The target is an Smr/MutS family protein from Beijerinckiaceae.

Target sequence: MIDLHGLRRQEAFIALRHFLSRAQRDGARLVLVVTGKGERGGAEDAESGVLRRNVPHWLRAAEYNAIVVGFEEATRSHGGAGALYVRLRRRDRAPRGMQSP

Starting nanobody sequence: QVQLVESGGGLVQAGGTLKLSCAASGSISGILRMAWYRQAPGKQRELVASIFDFGFTLYADSVKGRFTISKDNAENTLYLRMNSLKPEDTAVYYCKASVRRGPGADEYWGQGTQVTVSS

This is the structural model for those sequences.
């Protein structure tokens, strides 16, 4: 699980990339990404609204094709608005033998 | 469930150094990220630095190269080493912990410690 709440867009982008790559390598299949509530349009929630809108676009980008299978918003009963369940593609380490570093 | 106790604030001359500490206690096994925030009078609270449970660190542009965030996992203590302090760094500094709660996260805050940098 990673909490991006309160980070600027560039910071969240870099942190998310590092987290998902590491989580996949560690064998995680489902992770939670918290972006923040974003329920209000006020200045306090402006950064959370940006992340809530942008993270889905980042996860669809080609750089994540080998990492992300899919994602869906968490409901309020599962931690409220501003969270995504992200499904990770398995990285088989043994059968290939030869993988780029 | 998590208590945060800050220490190390005070008065220091410009160019000086200060080290803040934040001791975490309680249900600390679920901590995902710890951070330092600051708030100067009449300004919005701003992120100073963050450290994630996977070791990744982030800094505000205004403090890069001068401040260092670190965590002692054995003592569950967050640190902020502040070098080359400027009057603009004058603020109340707050420790924050983000803690896992099922599919979400809860925030916990310390009481704050005052840092005053004189010219």
């Amino acid at each position: 699980m990673i909490d991006l709440h309160g980070l600027r867009r560039q910071e969240a982008f870099i942190a998310l990339r590092h987290f998902l790559s590491r989580a996949q390598r560690d064998g995680a299949r489902l992770v939670l990404v918290v972006t923040g509530k974003g329920e209000r349009g006020g200045a306090e929630d402006a950064e959370s609204g940006v992340l809530r809108r942008n993270v889905p676009h980042w996860l669809r980008a080609a750089e994540y094709n080998a990492i992300v299978v899919g994602f869906e918003e968490a409901t309020r009963s599962h931690g409220g608005a501003g969270a995504l369940y992200v499904r990770l593609r398995r990285r088989d380490r043994a059968p290939r033998g030869m993988q780029s570093p | 469930q998590v208590q945060l106790v800050e220490s190390g604030g005070g008065l220091v001359q410009a160019g000086g150094t200060l080290k803040l500490s934040c001791a975490a206690s309680g249900s600390i096994s679920g901590i995902l990220r710890m951070a330092w925030y600051r708030q100067a009078p009449g300004k919005q609270r701003e992120l100073v630095a963050s450290i994630f449970d996977f070791g990744f660190t982030l800094y505000a542009d205004s403090v890069k190269g001068r401040f260092t965030i670190s965590k002692d996992n054995a003592e569950n203590t967050l640190y902020l080493r502040m070098n080359s302090l400027k009057p603009e760094d004058t603020a109340v500094y707050y420790c924050k912990a983000s803690v896992r709660r099922g599919p979400g996260a809860d925030e916990y805050w310390g009481q704050g410690t005052q840092v005053t940098v004189s010219s």

All structures and binding outcomes here are computer predictions, not measurements.

The first trial makes two mutations in the binder: R to Y at position 33 in CDR1 and F to D at position 54 in CDR2. R33 forms a salt bridge with target D3, hydrogen bonds to the backbone of D3 and H5, and touches L7, while F54 lies against target I2, F19 and R22. The pair ranks far worse and yields no reliable pose. Lost polar bonds or a charge on a hydrophobic patch could each be responsible. The starting design remains the template, the best design so far, on which each trial builds.

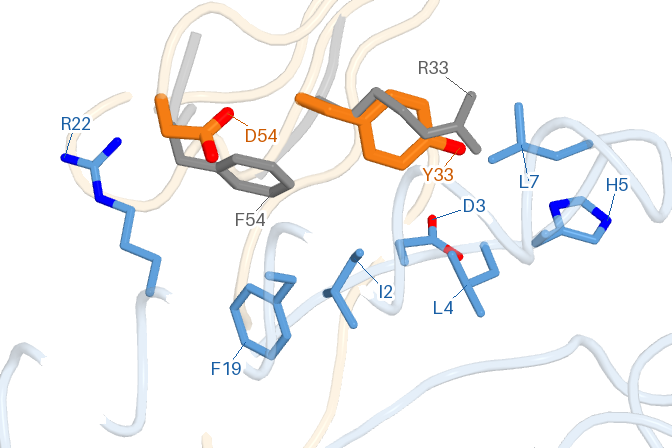
R to Y at position 33 and F to D at position 54, with old side chains gray, new ones orange, and target residues including D3, H5 and F19 blue. These views use one predicted model apiece and draw its polar contacts as dashes; some don't hold up in repeat predictions, and the text doesn't count them.

Next comes F to L at position 54 alone, removing the ring that meets target I2, F19 and R22. Predicted affinity decreases sharply, and the binder cannot be placed with confidence. Leucine is also hydrophobic, so this patch probably needs the breadth of a flat ring.

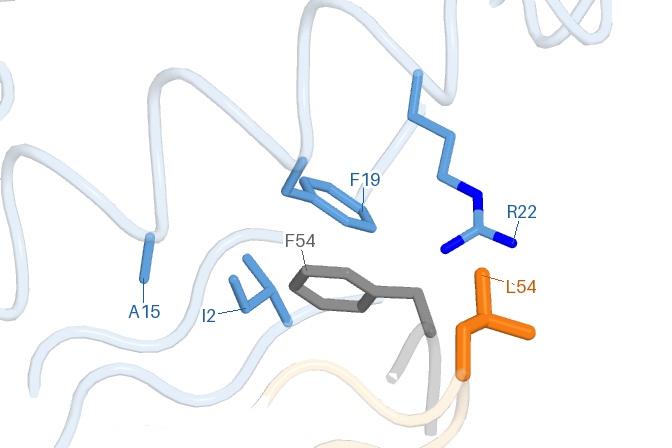
F to L at position 54, with target I2, A15, F19 and R22.

In CDR3, R to V at position 100 replaces a side chain resting on target M1. The predicted effect is strongly negative. No dependable complex emerges; perhaps short, branched valine cannot lie along the methionine as arginine does.

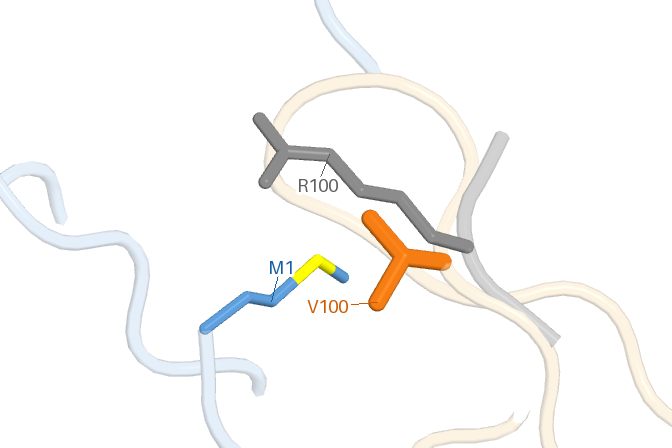
R to V at position 100, with target M1.

Further along CDR3, G to R at position 104 alters a residue that only grazes the target's M1 and L32. This design ranks better and becomes the template. R104 brushes the same residues and target G79, while binder E107 now sits near the like charge of target E44. These contacts do not explain the gain.

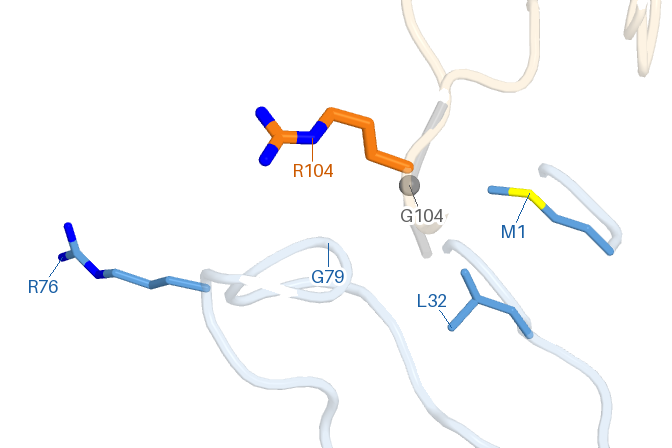
G to R at position 104, with target M1, L32, R76 and G79.

F to L at position 54 is now tried on this template, where the ring contacts target I2, H18, F19 and R22. Again it ranks far worse, with no trustworthy pose. The apparent need for the ring holds with either residue at binder position 104.

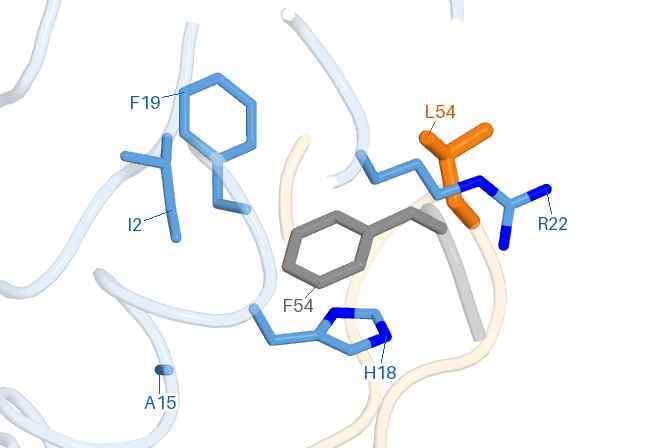
F to L at position 54, with target I2, H18, F19 and R22.

R to Y at position 100 revisits the binder's contact with target M1. The mutation is expected to hurt. The binder adopts a different pose, with Y100 against target V69, G70, F71 and E72 and hydrogen bonded to E72. Together with the valine result, this suggests that arginine helps hold the original arrangement.

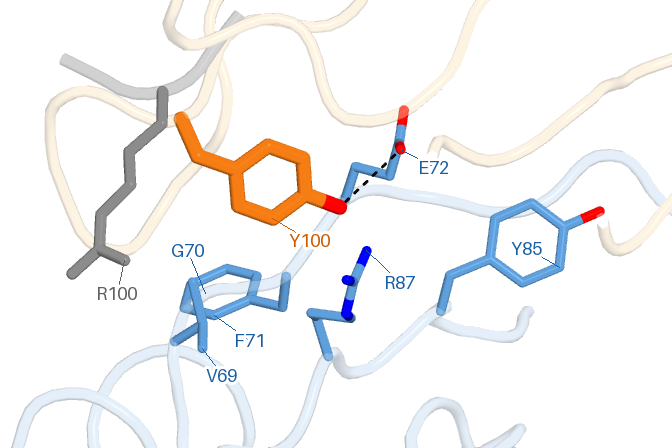
R to Y at position 100, with target V69, G70, F71 and E72.

In CDR2, F to G at position 52 removes a side chain nestled among target I2, L7 and A15. Predicted affinity decreases greatly. No pose is convincing, probably because glycine leaves this hydrophobic space empty and loosens the loop.

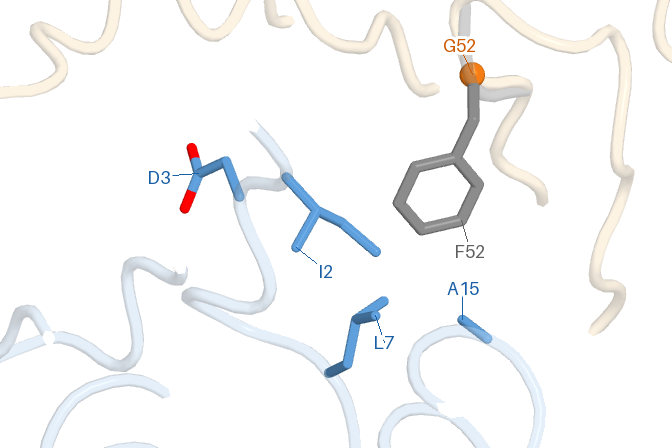
F to G at position 52, with target I2, D3, L7 and A15.

F to L at position 52 offers an aliphatic side chain to the same target residues, I2, L7 and A15. It too ranks far worse and lacks a reliable pose. Hydrophobic character alone seems insufficient without the size and shape of phenylalanine.

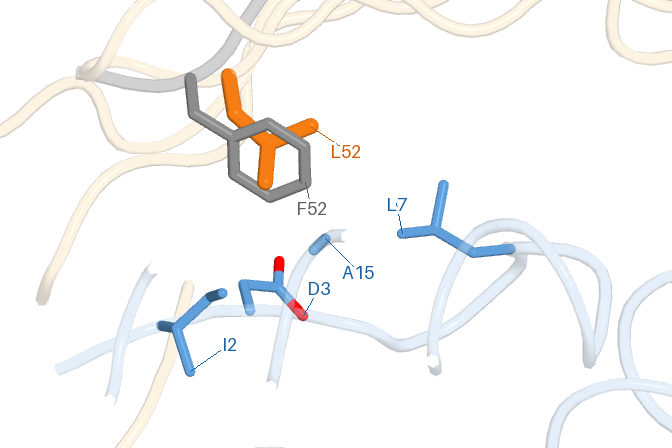
F to L at position 52, with target I2, D3, L7 and A15.

In CDR1, L to W at position 32 enlarges a residue that leans on target M1. The predicted effect is negative and large. The binder finds no clear placement, possibly because the indole is too bulky for this spot.

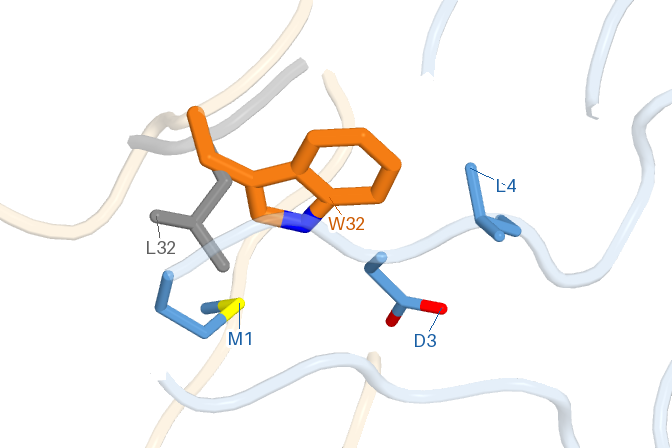
L to W at position 32, with target M1, D3 and L4.

The next trial combines L to N at position 58 in CDR2 with A to S at position 105 in CDR3. L58 contacts target L7 and E11, and A105 touches target D3. The combination is expected to hurt badly, and its pose is uncertain. Both mutations make a nonpolar contact polar, which may weaken packing, but their effects cannot be separated.

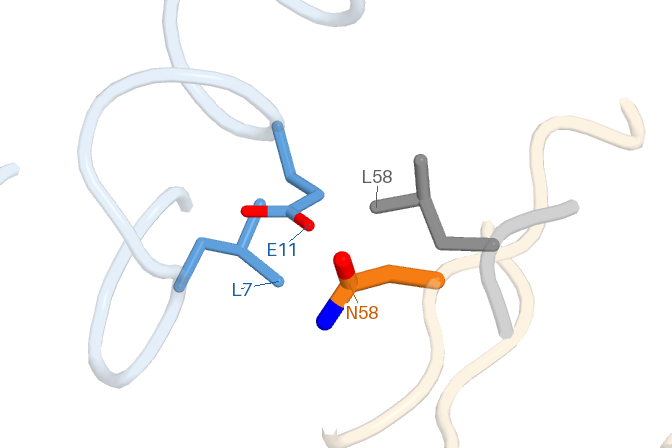
L to N at position 58, with target L7 and E11.

L to F at position 58 puts a ring where leucine meets target L7 and E11. The variant ranks worse. F58 keeps the contact with E11 but loses L7, so it seems to give up a hydrophobic partner without reaching another.

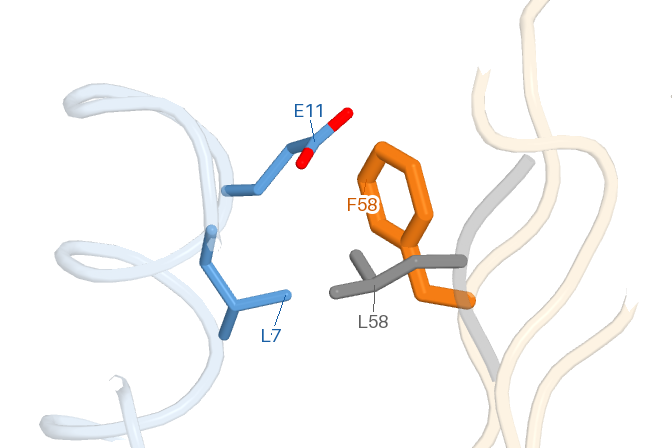
L to F at position 58, with target L7 and E11.

Two CDR2 rings then change together: F to Y at position 52 and F to H at position 56. F52 sits against target I2, L7 and A15, and F56 covers I14, A15 and H18 on a target helix. Predicted affinity decreases steeply, leaving no credible pose. Both new rings are more polar, which may suit these largely nonpolar surfaces poorly.

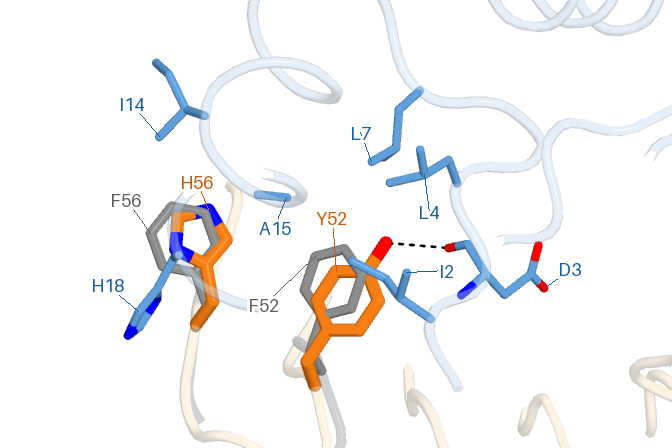
F to Y at position 52 and F to H at position 56, with target I2, L7, I14, A15 and H18.

F to Y at position 52 alone adds a hydroxyl to the ring beside target I2, L7 and A15. The predicted effect is negative. Y52 keeps I2 and A15 and hydrogen bonds to the backbone of target D3, but it loses L7, and binder R33 loses its own bond to that backbone. The hydroxyl appears to compete with R33. The larger drop in the previous trial suggests that H56 adds harm there.

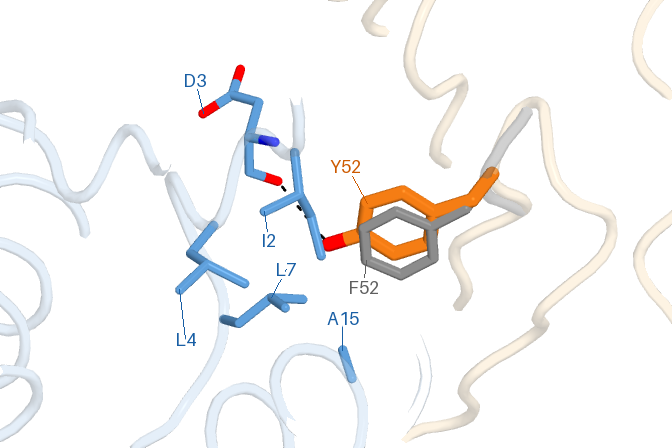
F to Y at position 52, with target I2, D3, L7 and A15.

In CDR3, E to D at position 107 shortens an acid that hydrogen bonds to target H5 and lies near target E44. Predicted affinity increases, and the mutation joins the template. D107 keeps the H5 bond and is clear of E44, though now close to another acid, target D3. Binder L32 also gains contact with D3. Since one repulsion replaces another, a snugger fit may matter more than charge.

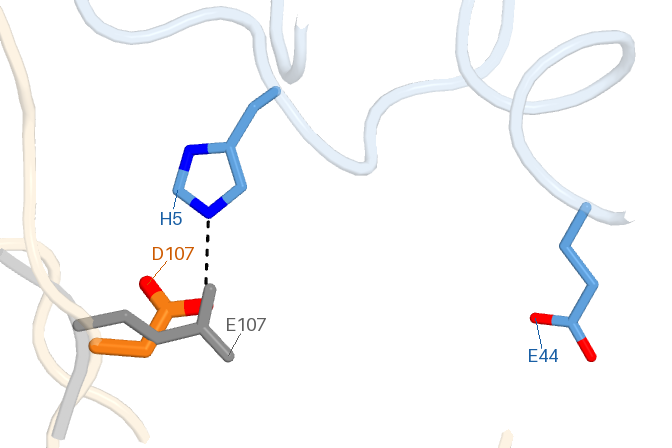
E to D at position 107, with target H5 and E44.

L to W at position 58 is then paired with S to T at position 98 in CDR3. L58 touches target L7 and E11, while S98 hydrogen bonds to target D3. The pair is expected to help, and both enter the template. W58 spreads over target Q10, E11 and I14, whereas T98 loses the D3 bond and only skims target H5. Binder S50 gains a hydrogen bond to target E11, binder P103 meets target H78, and binder F54 stops packing against target R22. Tryptophan plausibly reaches a stretch of helix that leucine and phenylalanine cannot, though this trial alone cannot assign credit.

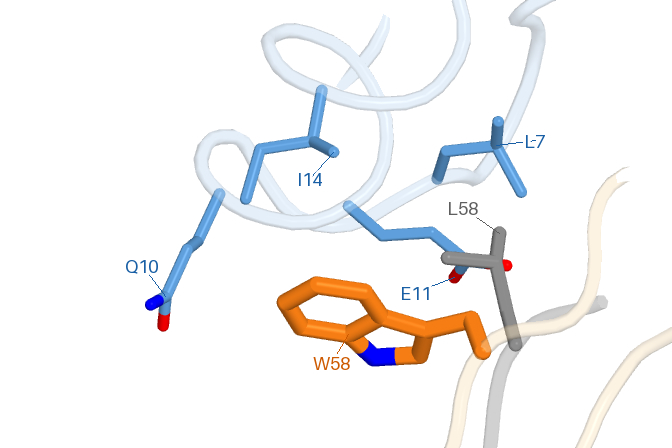
L to W at position 58, with target L7, Q10, E11 and I14.

W to L at position 58 withdraws the indole from target Q10, E11 and I14 while keeping binder T98. The variant ranks worse, so W58 stays. Leucine touches only E11, and binder S50 loses its bond to that residue. This isolates a benefit from tryptophan, likely its wider coverage of the helix, and leaves the value of T98 unsettled.

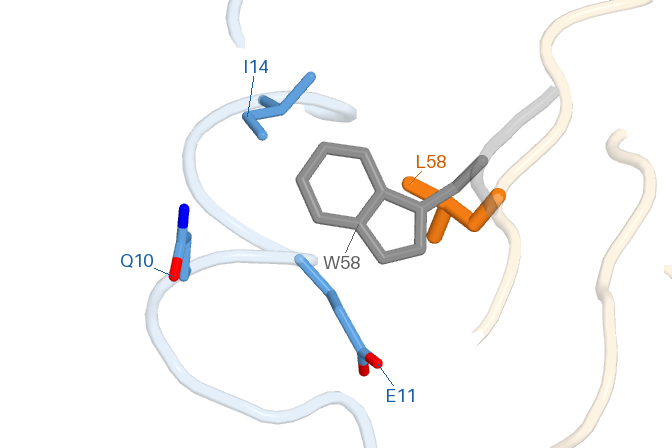
W to L at position 58, with target Q10, E11 and I14.

The best design overall carries L to W at position 58, S to T at position 98, G to R at position 104 and E to D at position 107. It ranks far better than the start, and its interface is predicted with confidence.

Final sequence: QVQLVESGGGLVQAGGTLKLSCAASGSISGILRMAWYRQAPGKQRELVASIFDFGFTWYADSVKGRFTISKDNAENTLYLRMNSLKPEDTAVYYCKATVRRGPRADDYWGQGTQVTVSS

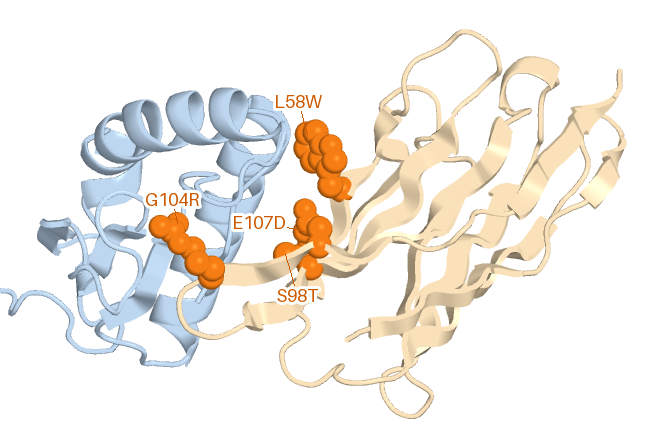
The final complex, with the target pale blue, the binder pale orange and side chains that differ from the start as orange spheres.

Against this target, the predictions favor an aromatic CDR2: F52 on target L7 and A15, F54 on target I2, H18 and F19, F56 on target I14, A15 and H18, and W58 on target Q10, E11 and I14. They also favor keeping R33 bonded to the target backbone at D3 and H5, although binder positions 33 and 56 are tested only in paired mutations. A short acid at binder position 107 suits target H5, binder L32 and R100 suit target M1, and arginine is preferred to glycine at position 104 for unclear reasons.

In the binder, the predictions argue against smaller side chains at 52 or 54, more polar rings at 52 and probably 56, tryptophan at 32, phenylalanine at 58, valine or tyrosine at 100, and making 58 and 105 polar together.